Engineer: The target is a bacterial thioredoxin domain protein, with this sequence: MDELKGAAGADEVCVAVLCAAWCRTCDAYAPVLDAVAAEFPGLARRWIDIEDEADLVGDLDVETFPTVLVFDRAAVRFCGPLTPQPETLRRVLRAALDDPRPARALAPEVAELAGRLRDEVFA

The starting antibody Fv, numbered sequentially along each chain, is: VH: QVQLVQSGAEVKKPGASVKVSCKASGYTFTSYAMHWVRQAPGQGLEWMGYINPYDGDTSYHQNFKDRVTMTRDTSISTAYMELSRLRSDDTAVYYCARELSFGGLHAGMDIWGQGTTVTVSS VL: DIVMSQSPSSLSASVGDRVTITCKSSQSIQEDRFGFNLLAWYQQKPGKSPKLLIYWADQLQSGVPDRFSGSGSGTDFTLTISSLQPEDFATYYCQQNYDGFTFGQGTKLEIK

The predicted pose of the binder on its target:
């Protein structure tokens, strides 16, 4: 049985979005994530409220919302703040799927978050 | 609190050298490139170069390449810029600035030192 | 060197005005993997260090008021202040971070 949600073509990859409930930009971004991620069949997605899921986020200090994390079973491919426009996310996802190279110079806290997410998403 | 604190003002004669220090606090010094930027009186900003504090690798603008040396001491989280063979047109405020980047994509210089005034006069 | 040209060199405006400042690069500064434009905008008040306002052409730095915005792509970029405030009197610089780290010559904004 295939256990991976979104396992077709993009079954190696998840997009996570870090946001806060008090952030108005984040309210507008949730439907952006849903619409854009649907264009990539099999892509796993995860919305993270940094306050509701503080244990998951750990020591990572997120100052800018939305912050987007694209990762696979082995590496983080992108982590950074994005403008809330759908075309920006679409461009990042397409580039990350076409080129699996790890992002350089990652903070350890990002790698740790990705590790915890892999256990949840790719179990 | 993230900050960069620079050494104090300098007055030099033409032909001398100056070494400006920039002490970082509140963040991991070796994780961010350190830039040096100068500003002559009434003029714009002029990029001089950077150092990667992790390995000491440097890149200098061509205009300064033969006169500038950028170094660091990771044990005290301090970057240095030394400019030699000073001329009167080297009179300027010299800034250190931390580079913000995400996954190797340069974003900008998000934290700046207070500036060090260097006056070169005969 | 990639040359950065700002326009205008100076301007005067009243509180509440919408202000635009342009910056042109001598070649594209859009990076090829993710398509980000590697351009930053800074504000500098007299006697103070520069302050980062905008990075990647359109990303607002933390703590910067939302009346500031950036736009543009490739070689043509704009900084906009939607409703000018008295504290916005300053000189504004663009900077490319694509190949080297060159600044525009600056735009001095004077408040009437």
């Amino acid at each position: 049985m295939d256990e991976l949600k979104g396992a077709a073509g993009a079954d190696e990859v998840c997009v996570a979005v870090l946001c806060a409930a008090w952030c108005r930009t984040c309210d507008a971004y949730a439907p952006v994530l849903d619409a854009v991620a649907a264009e990539f069949p099999g892509l796993a997605r995860r919305w993270i409220d940094i306050e509701d899921e503080a244990d998951l986020v750990g020591d990572l200090d997120v100052e800018t919302f939305p912050t987007v994390l694209v990762f696979d079973r082995a590496a983080v491919r992108f982590c950074g703040p994005l403008t809330p426009q759908p075309e920006t996310l679409r461009r990042v996802l397409r580039a990350a799927l076409d080129d699996p190279r790890p992002a350089r110079a990652l903070a350890p806290e990002v790698a740790e978050l990705a590790g915890r997410l892999r256990d949840e998403v790719f179990a | 609190q993230v900050q960069l604190v620079q050494s104090g003002a300098e007055v030099k004669k033409p032909g001398a050298s100056v070494k400006v220090s920039c002490k970082a606090s509140g963040y991991t010094f070796t994780s961010y490139a350190m830039h040096w930027v100068r500003q002559a009186p009434g003029q714009g900003l002029e990029w001089m170069g950077y150092i990667n504090p992790y390995d000491g690798d440097t890149s200098y603008h061509q205009n300064f390449k033969d006169r500038v040396t950028m170094t660091r001491d990771t044990s005290i989280s301090t970057a240095y810029m030394e400019l030699s063979r000073l001329r009167s047109d080297d009179t300027a405020v010299y800034y250190c600035a931390r580079e913000l980047s995400f996954g190797g994509l340069h974003a900008g210089m998000d934290i700046w030192g207070q500036g060090t005034t260097v006056t070169v006069s005969s | 060197d990639i040359v950065m040209s700002q326009s205008p060199s100076s301007l005067s405006a009243s509180v509440g005005d919408r202000v635009t400042i342009t910056c042109k690069s001598s070649q594209s500064i859009q990076e090829d993997r993710f398509g980000f434009n590697l351009l930053a905008w800074y504000q500098q008040k007299p006697g103070k260090s520069p302050k980062l306002l905008i990075y990647w052409a359109d990303q607002l730095q933390s703590g910067v008021p939302d009346r500031f915005s950036g736009s543009g792509s490739g070689t043509d970029f704009t900084l906009t202040i939607s409703s000018l405030q008295p504290e916005d009197f300053a000189t504004y610089y663009c900077q490319q971070n694509y190949d080297g780290f060159t600044f525009g010559q600056g735009t001095k904004l004077e408040i009437k």

Analyst: All structures and binding effects here come from computation, not from measurement.

Engineer: The first variant is H:p.Ala33Asp + L:p.Gln59Ser. H:Ala33, in heavy-chain CDR-H1, has no lasting target contact. L:Gln59, in light-chain CDR-L2, rests against target Thr83 and hydrogen-bonds to its backbone. What happens?

Analyst: Predicted affinity is higher than for the start, so this becomes the reference, the design that later mutations build on. H:Asp33 has no stable contact either, and L:Ser59 only grazes Thr83. The contacts don't explain the gain, and neither mutation can be credited alone.

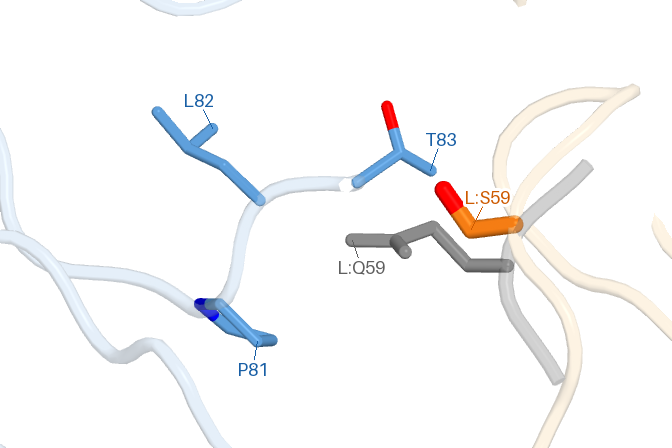
L:p.Gln59Ser is shown with the old side chain gray, the new one orange, and target Pro81, Leu82 and Thr83 blue. Dashes in these pictures mark polar contacts in a single prediction; the text follows the consensus of the predictions, so the two can differ.

Engineer: H:Phe102, in CDR-H3, lies against target Gly80 and Pro81. What does H:p.Phe102Ser do?

Analyst: It lowers predicted affinity, and the reference stands. The binder shifts, with H:Ser102 making a backbone-to-backbone hydrogen bond to target Ala107 and CDR-H1 bonding to target Asp61 and Glu109. Meanwhile L:Phe34 loses its backbone bond to target Arg91, and L:Phe36 leaves target Leu82. The ring probably helps seat the binder in a way the new polar contacts can't replace.

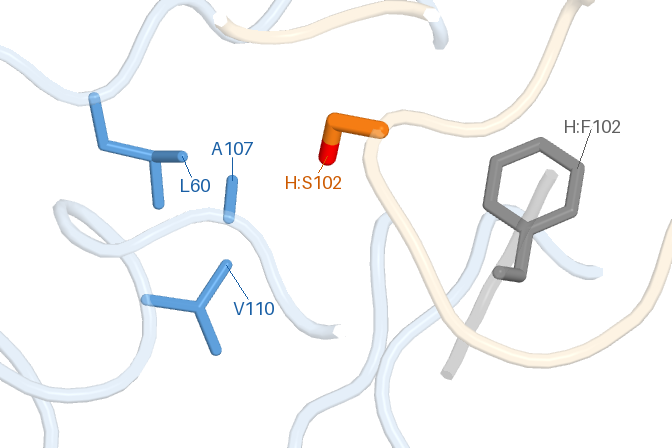
H:p.Phe102Ser appears near target Leu60, Ala107 and Val110, with the old binder laid onto the new pose.

Engineer: Its neighbour H:Gly103 just brushes target Cys79, Ala103, Arg104 and Leu106. How about H:p.Gly103Tyr?

Analyst: Predicted affinity is lower, so glycine stays. The tyrosine presses against target Cys79 and Gly80, but the backbone hydrogen bond between H:Gly104 and target Arg104 disappears. Fitting the ring may pull the loop out of line.

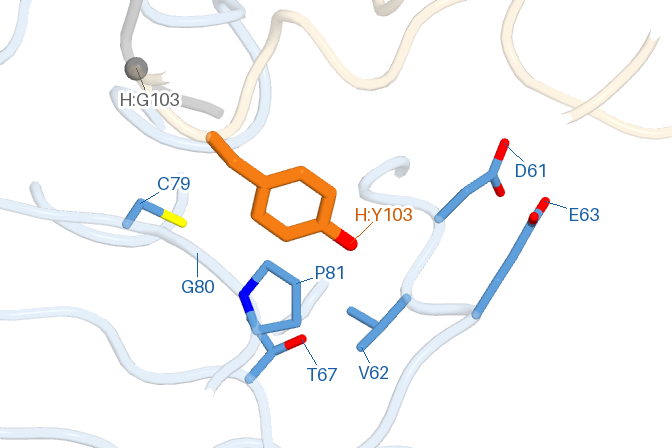
H:p.Gly103Tyr is drawn with target residues including Cys79, Gly80 and Pro81.

Engineer: In CDR-L1, L:Phe36 nestles against target Phe78, Leu82 and Val92. How does L:p.Phe36Leu fare?

Analyst: Its predicted affinity is far lower, and it is dropped. No reliable binding pose emerges, so there are no new contacts to describe. Leucine is hydrophobic too, which suggests that this patch needs the reach or flat face of the phenyl ring.

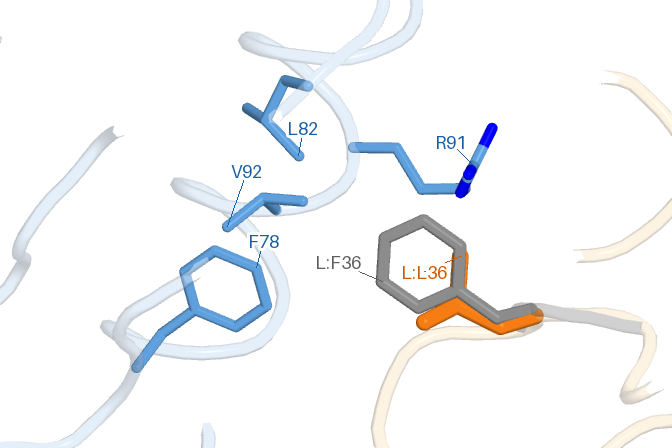
L:p.Phe36Leu is laid onto the reference's pose beside target Phe78, Leu82, Arg91 and Val92.

Engineer: In the same loop, L:Arg33 hydrogen-bonds to the backbone of target Asp99 and Arg101, and leans on Arg101 despite their shared charge. What comes of L:p.Arg33Glu?

Analyst: Much lower predicted affinity, leaving the reference unchanged. This variant can't be placed on the target with confidence. Glutamate removes the like-charge pairing, but it cannot donate hydrogen bonds to backbone carbonyls, and those bonds probably matter more.

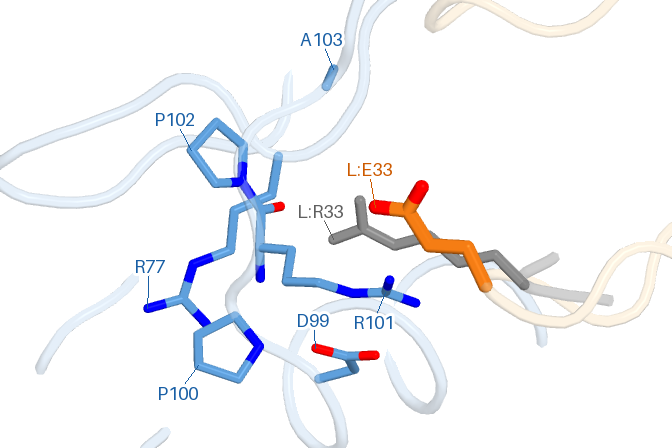
L:p.Arg33Glu is shown with target Arg77 and the loop from Asp99 to Ala103.

Engineer: H:Leu105, in CDR-H3, makes glancing contact with target Phe78. What about H:p.Leu105Ile?

Analyst: Predicted affinity is higher, making this the new reference. Isoleucine also only skims Phe78, so the contacts offer no clear reason. Its branch close to the backbone might favor a useful loop shape.

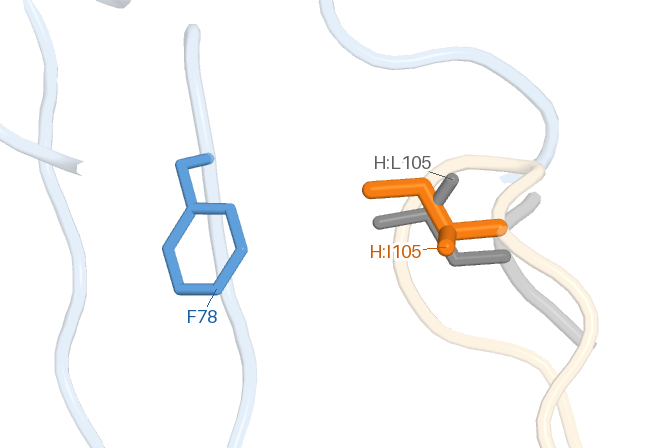
H:p.Leu105Ile appears beside target Phe78.

Engineer: L:Gly35, in CDR-L1, lightly touches target Arg91. What is the effect of L:p.Gly35Thr?

Analyst: The variant has lower predicted affinity and is set aside. Threonine touches Arg91 just as lightly, leaving the loss unexplained by contacts. Glycine may permit a backbone turn that positions the flanking L:Phe34 and L:Phe36.

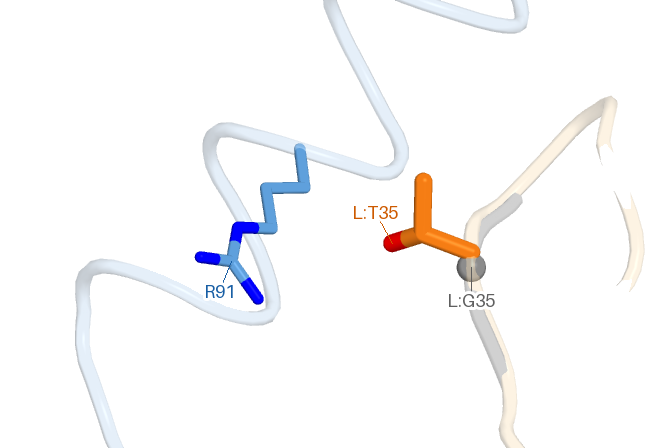
L:p.Gly35Thr is drawn next to target Arg91.

Engineer: The reference now has H:Ile105 skimming target Phe78. What does H:p.Ile105Phe give?

Analyst: Predicted affinity is far lower, so isoleucine is kept. The new ring finds no steady partner on the target, although H:Gly103 gains a backbone-to-backbone hydrogen bond with target Cys79. An aromatic ring may be too bulky to sit where leucine and isoleucine do.

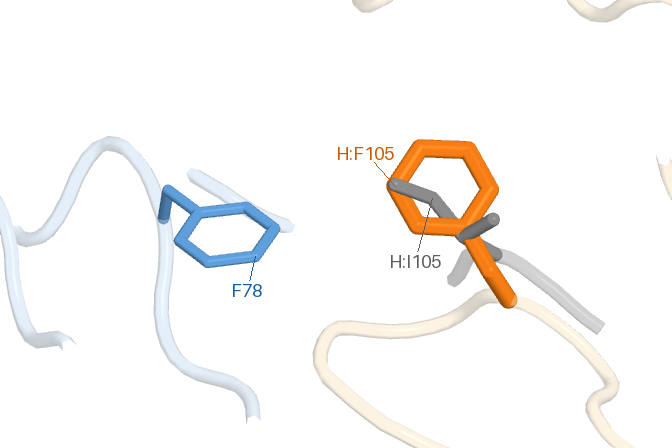
H:p.Ile105Phe is shown alongside target Phe78.

Engineer: L:p.Phe36Trp changes the ring that contacts target Phe78, Leu82 and Val92. How does it compare?

Analyst: It comes out much lower in predicted affinity and isn't retained. The modelling yields no dependable pose. With both the smaller leucine and the larger tryptophan disfavored, the patch seems to select for size and shape as well as hydrophobicity.

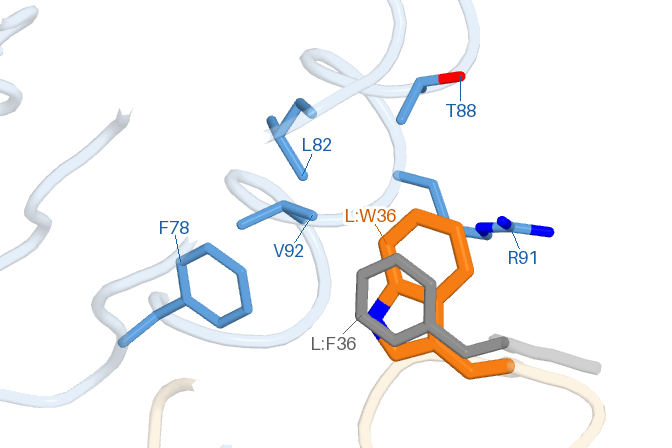
L:p.Phe36Trp appears among target Phe78, Leu82, Thr88, Arg91 and Val92.

Engineer: And L:p.Arg33Gln + L:p.Phe36Leu? In this reference, L:Arg33 bonds to the backbone of target Asp99 and Arg101, lies along Arg101 and forms a salt bridge with Asp99. L:Phe36 covers target Phe78, Leu82 and Val92.

Analyst: Predicted affinity is far lower for the pair, and neither is carried forward. The pose is too uncertain to assign contacts. L:p.Phe36Leu is already costly alone, so this variant can't tell us what the glutamine does.

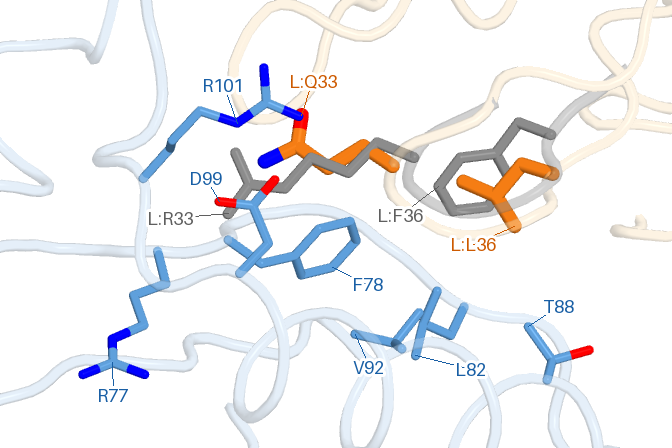
L:p.Arg33Gln + L:p.Phe36Leu is drawn with target residues including Phe78, Leu82, Val92, Asp99 and Arg101.

Engineer: H:Gly103 now grazes target Cys79, Ala103 and Arg104. What happens with H:p.Gly103Ser?

Analyst: That gives higher predicted affinity, and the serine joins the reference. Its hydroxyl hydrogen-bonds to the backbone of target Cys79, while H:Gly104 keeps its bond to target Arg104. Serine appears small enough to add a polar contact without displacing the loop.

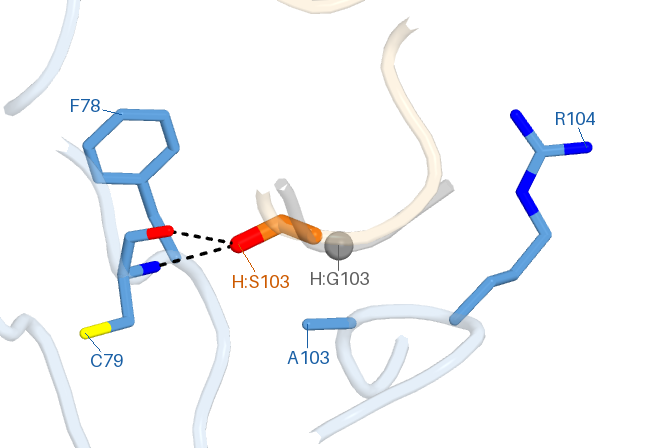
H:p.Gly103Ser is shown with target Phe78, Cys79, Ala103 and Arg104.

Engineer: What about L:p.Arg33Gln alone? The arginine still lies along target Arg101 and bonds to the backbone there and at Asp99.

Analyst: Predicted affinity is much lower, so arginine remains. Glutamine makes only faint contact with target Arg77, Ala95 and Arg101, and the backbone bonds are gone. It can donate hydrogen bonds, but probably lacks the reach and the broad, charged guanidinium group that suit this loop.

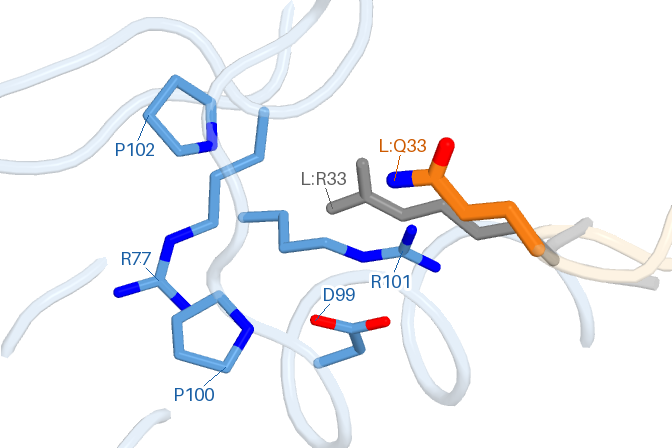
L:p.Arg33Gln appears near target Arg77, Asp99, Pro100, Arg101 and Pro102.

Engineer: H:Ser103 has its hydrogen bond to the backbone of target Cys79. How does H:p.Ser103Tyr turn out?

Analyst: Far lower in predicted affinity, and the reference keeps serine. Tyrosine settles against target Cys79, Ala103, Leu106 and Val110, but gives up the serine's bond, and H:Gly104 again loses its bond to target Arg104. Both tyrosine variants suggest that extra packing here doesn't repay lost hydrogen bonding to the target's backbone.

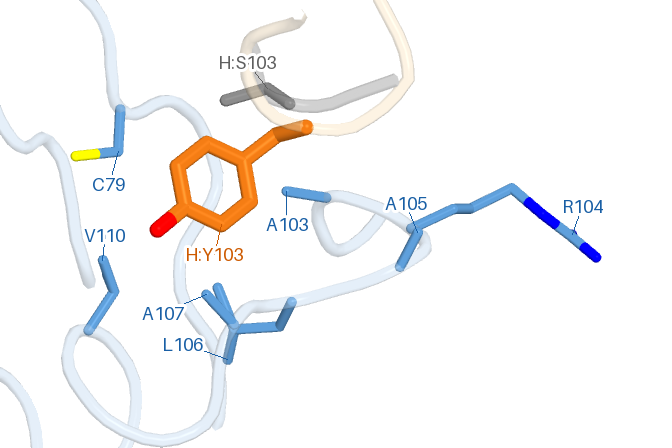
H:p.Ser103Tyr is drawn with target Cys79, Ala103 through Ala107, and Val110.

Engineer: L:Phe36 still sits on target Phe78, Leu82 and Val92. What follows from L:p.Phe36Asp?

Analyst: Predicted affinity is much lower, and phenylalanine stays. No trustworthy pose is found. Aspartate would likely leave the nonpolar patch poorly covered, and burying its charge there would mean shedding water with no polar partner in return.

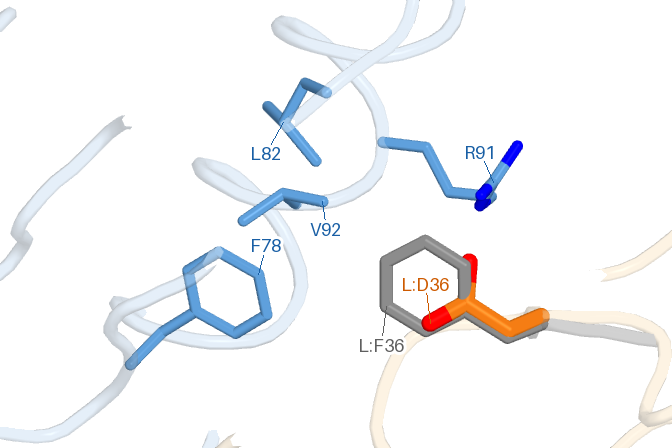
L:p.Phe36Asp is laid onto the reference's pose near target Phe78, Leu82, Arg91 and Val92.

Engineer: With H:Ser103 and H:Ile105 in place, L:Arg33 rests on target Arg101 and bonds to the backbone of Asp99 and Arg101. What does L:p.Arg33Glu do in this setting?

Analyst: Once more predicted affinity is far lower, and the reference holds. This time there is a pose, with glutamate lying against target Arg101 and forming a salt bridge with target Arg104. But the backbone bonds are missing, and L:Phe34 loses contact with target Ala96. Charge pairing apparently can't substitute for arginine's hold on the backbone.

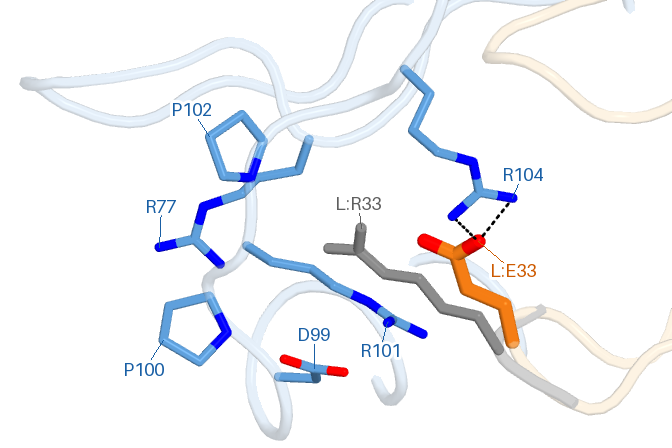
L:p.Arg33Glu is shown with target Arg77, Asp99 through Pro102, and Arg104.

Engineer: Which design is best overall?

Analyst: The one carrying H:p.Ala33Asp + H:p.Gly103Ser + H:p.Leu105Ile + L:p.Gln59Ser. Its predicted affinity is far higher than the starting design's, and its interface is modelled with confidence. Its sequence is: VH: QVQLVQSGAEVKKPGASVKVSCKASGYTFTSYDMHWVRQAPGQGLEWMGYINPYDGDTSYHQNFKDRVTMTRDTSISTAYMELSRLRSDDTAVYYCARELSFSGIHAGMDIWGQGTTVTVSS VL: DIVMSQSPSSLSASVGDRVTITCKSSQSIQEDRFGFNLLAWYQQKPGKSPKLLIYWADSLQSGVPDRFSGSGSGTDFTLTISSLQPEDFATYYCQQNYDGFTFGQGTKLEIK

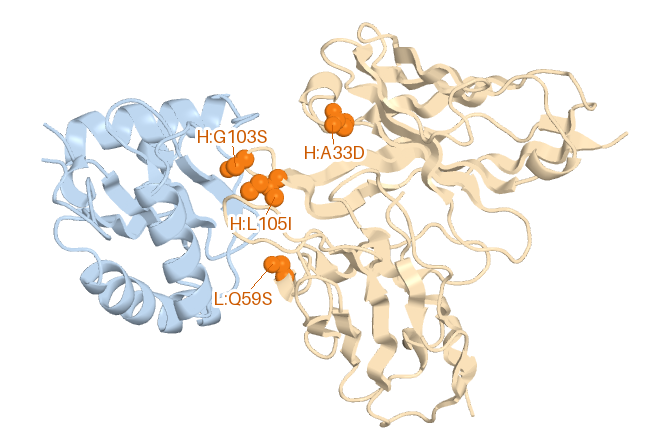
The whole final complex shows the target in pale blue and the binder in pale orange, with side chains that differ from the start as orange spheres.

Engineer: So what does this target want from a binder?

Analyst: The predictions favor well-fitted nonpolar packing around target Phe78, bordered by hydrogen bonds to the target's backbone. In CDR-L1, that means phenylalanine at L:36, covering target Phe78, Leu82 and Val92, and arginine at L:33, reaching the backbone of target Asp99 and Arg101. L:Phe34 adds packing against target Phe78, Val92, Ala95 and Ala96, plus a bond from its backbone to Arg91, while framework L:Tyr55 meets target Pro81. No variant tests those two positions.

In CDR-H3, they favor the ring of H:Phe102 over target Gly80 and Pro81, a small hydroxyl side chain at H:103 for the backbone of target Cys79, and an intact backbone bond from H:Gly104 to target Arg104. Isoleucine is preferred at H:105, where it rests against target Phe78 in the final model.

They disfavor tyrosine at H:103, phenylalanine at H:105, serine at H:102 and threonine in place of L:Gly35. They also argue against shrinking, enlarging or charging L:Phe36, and against trading L:Arg33 for glutamine or glutamate, despite the positive charge nearby. A new contact seems worth having only if the existing packing and backbone bonds survive.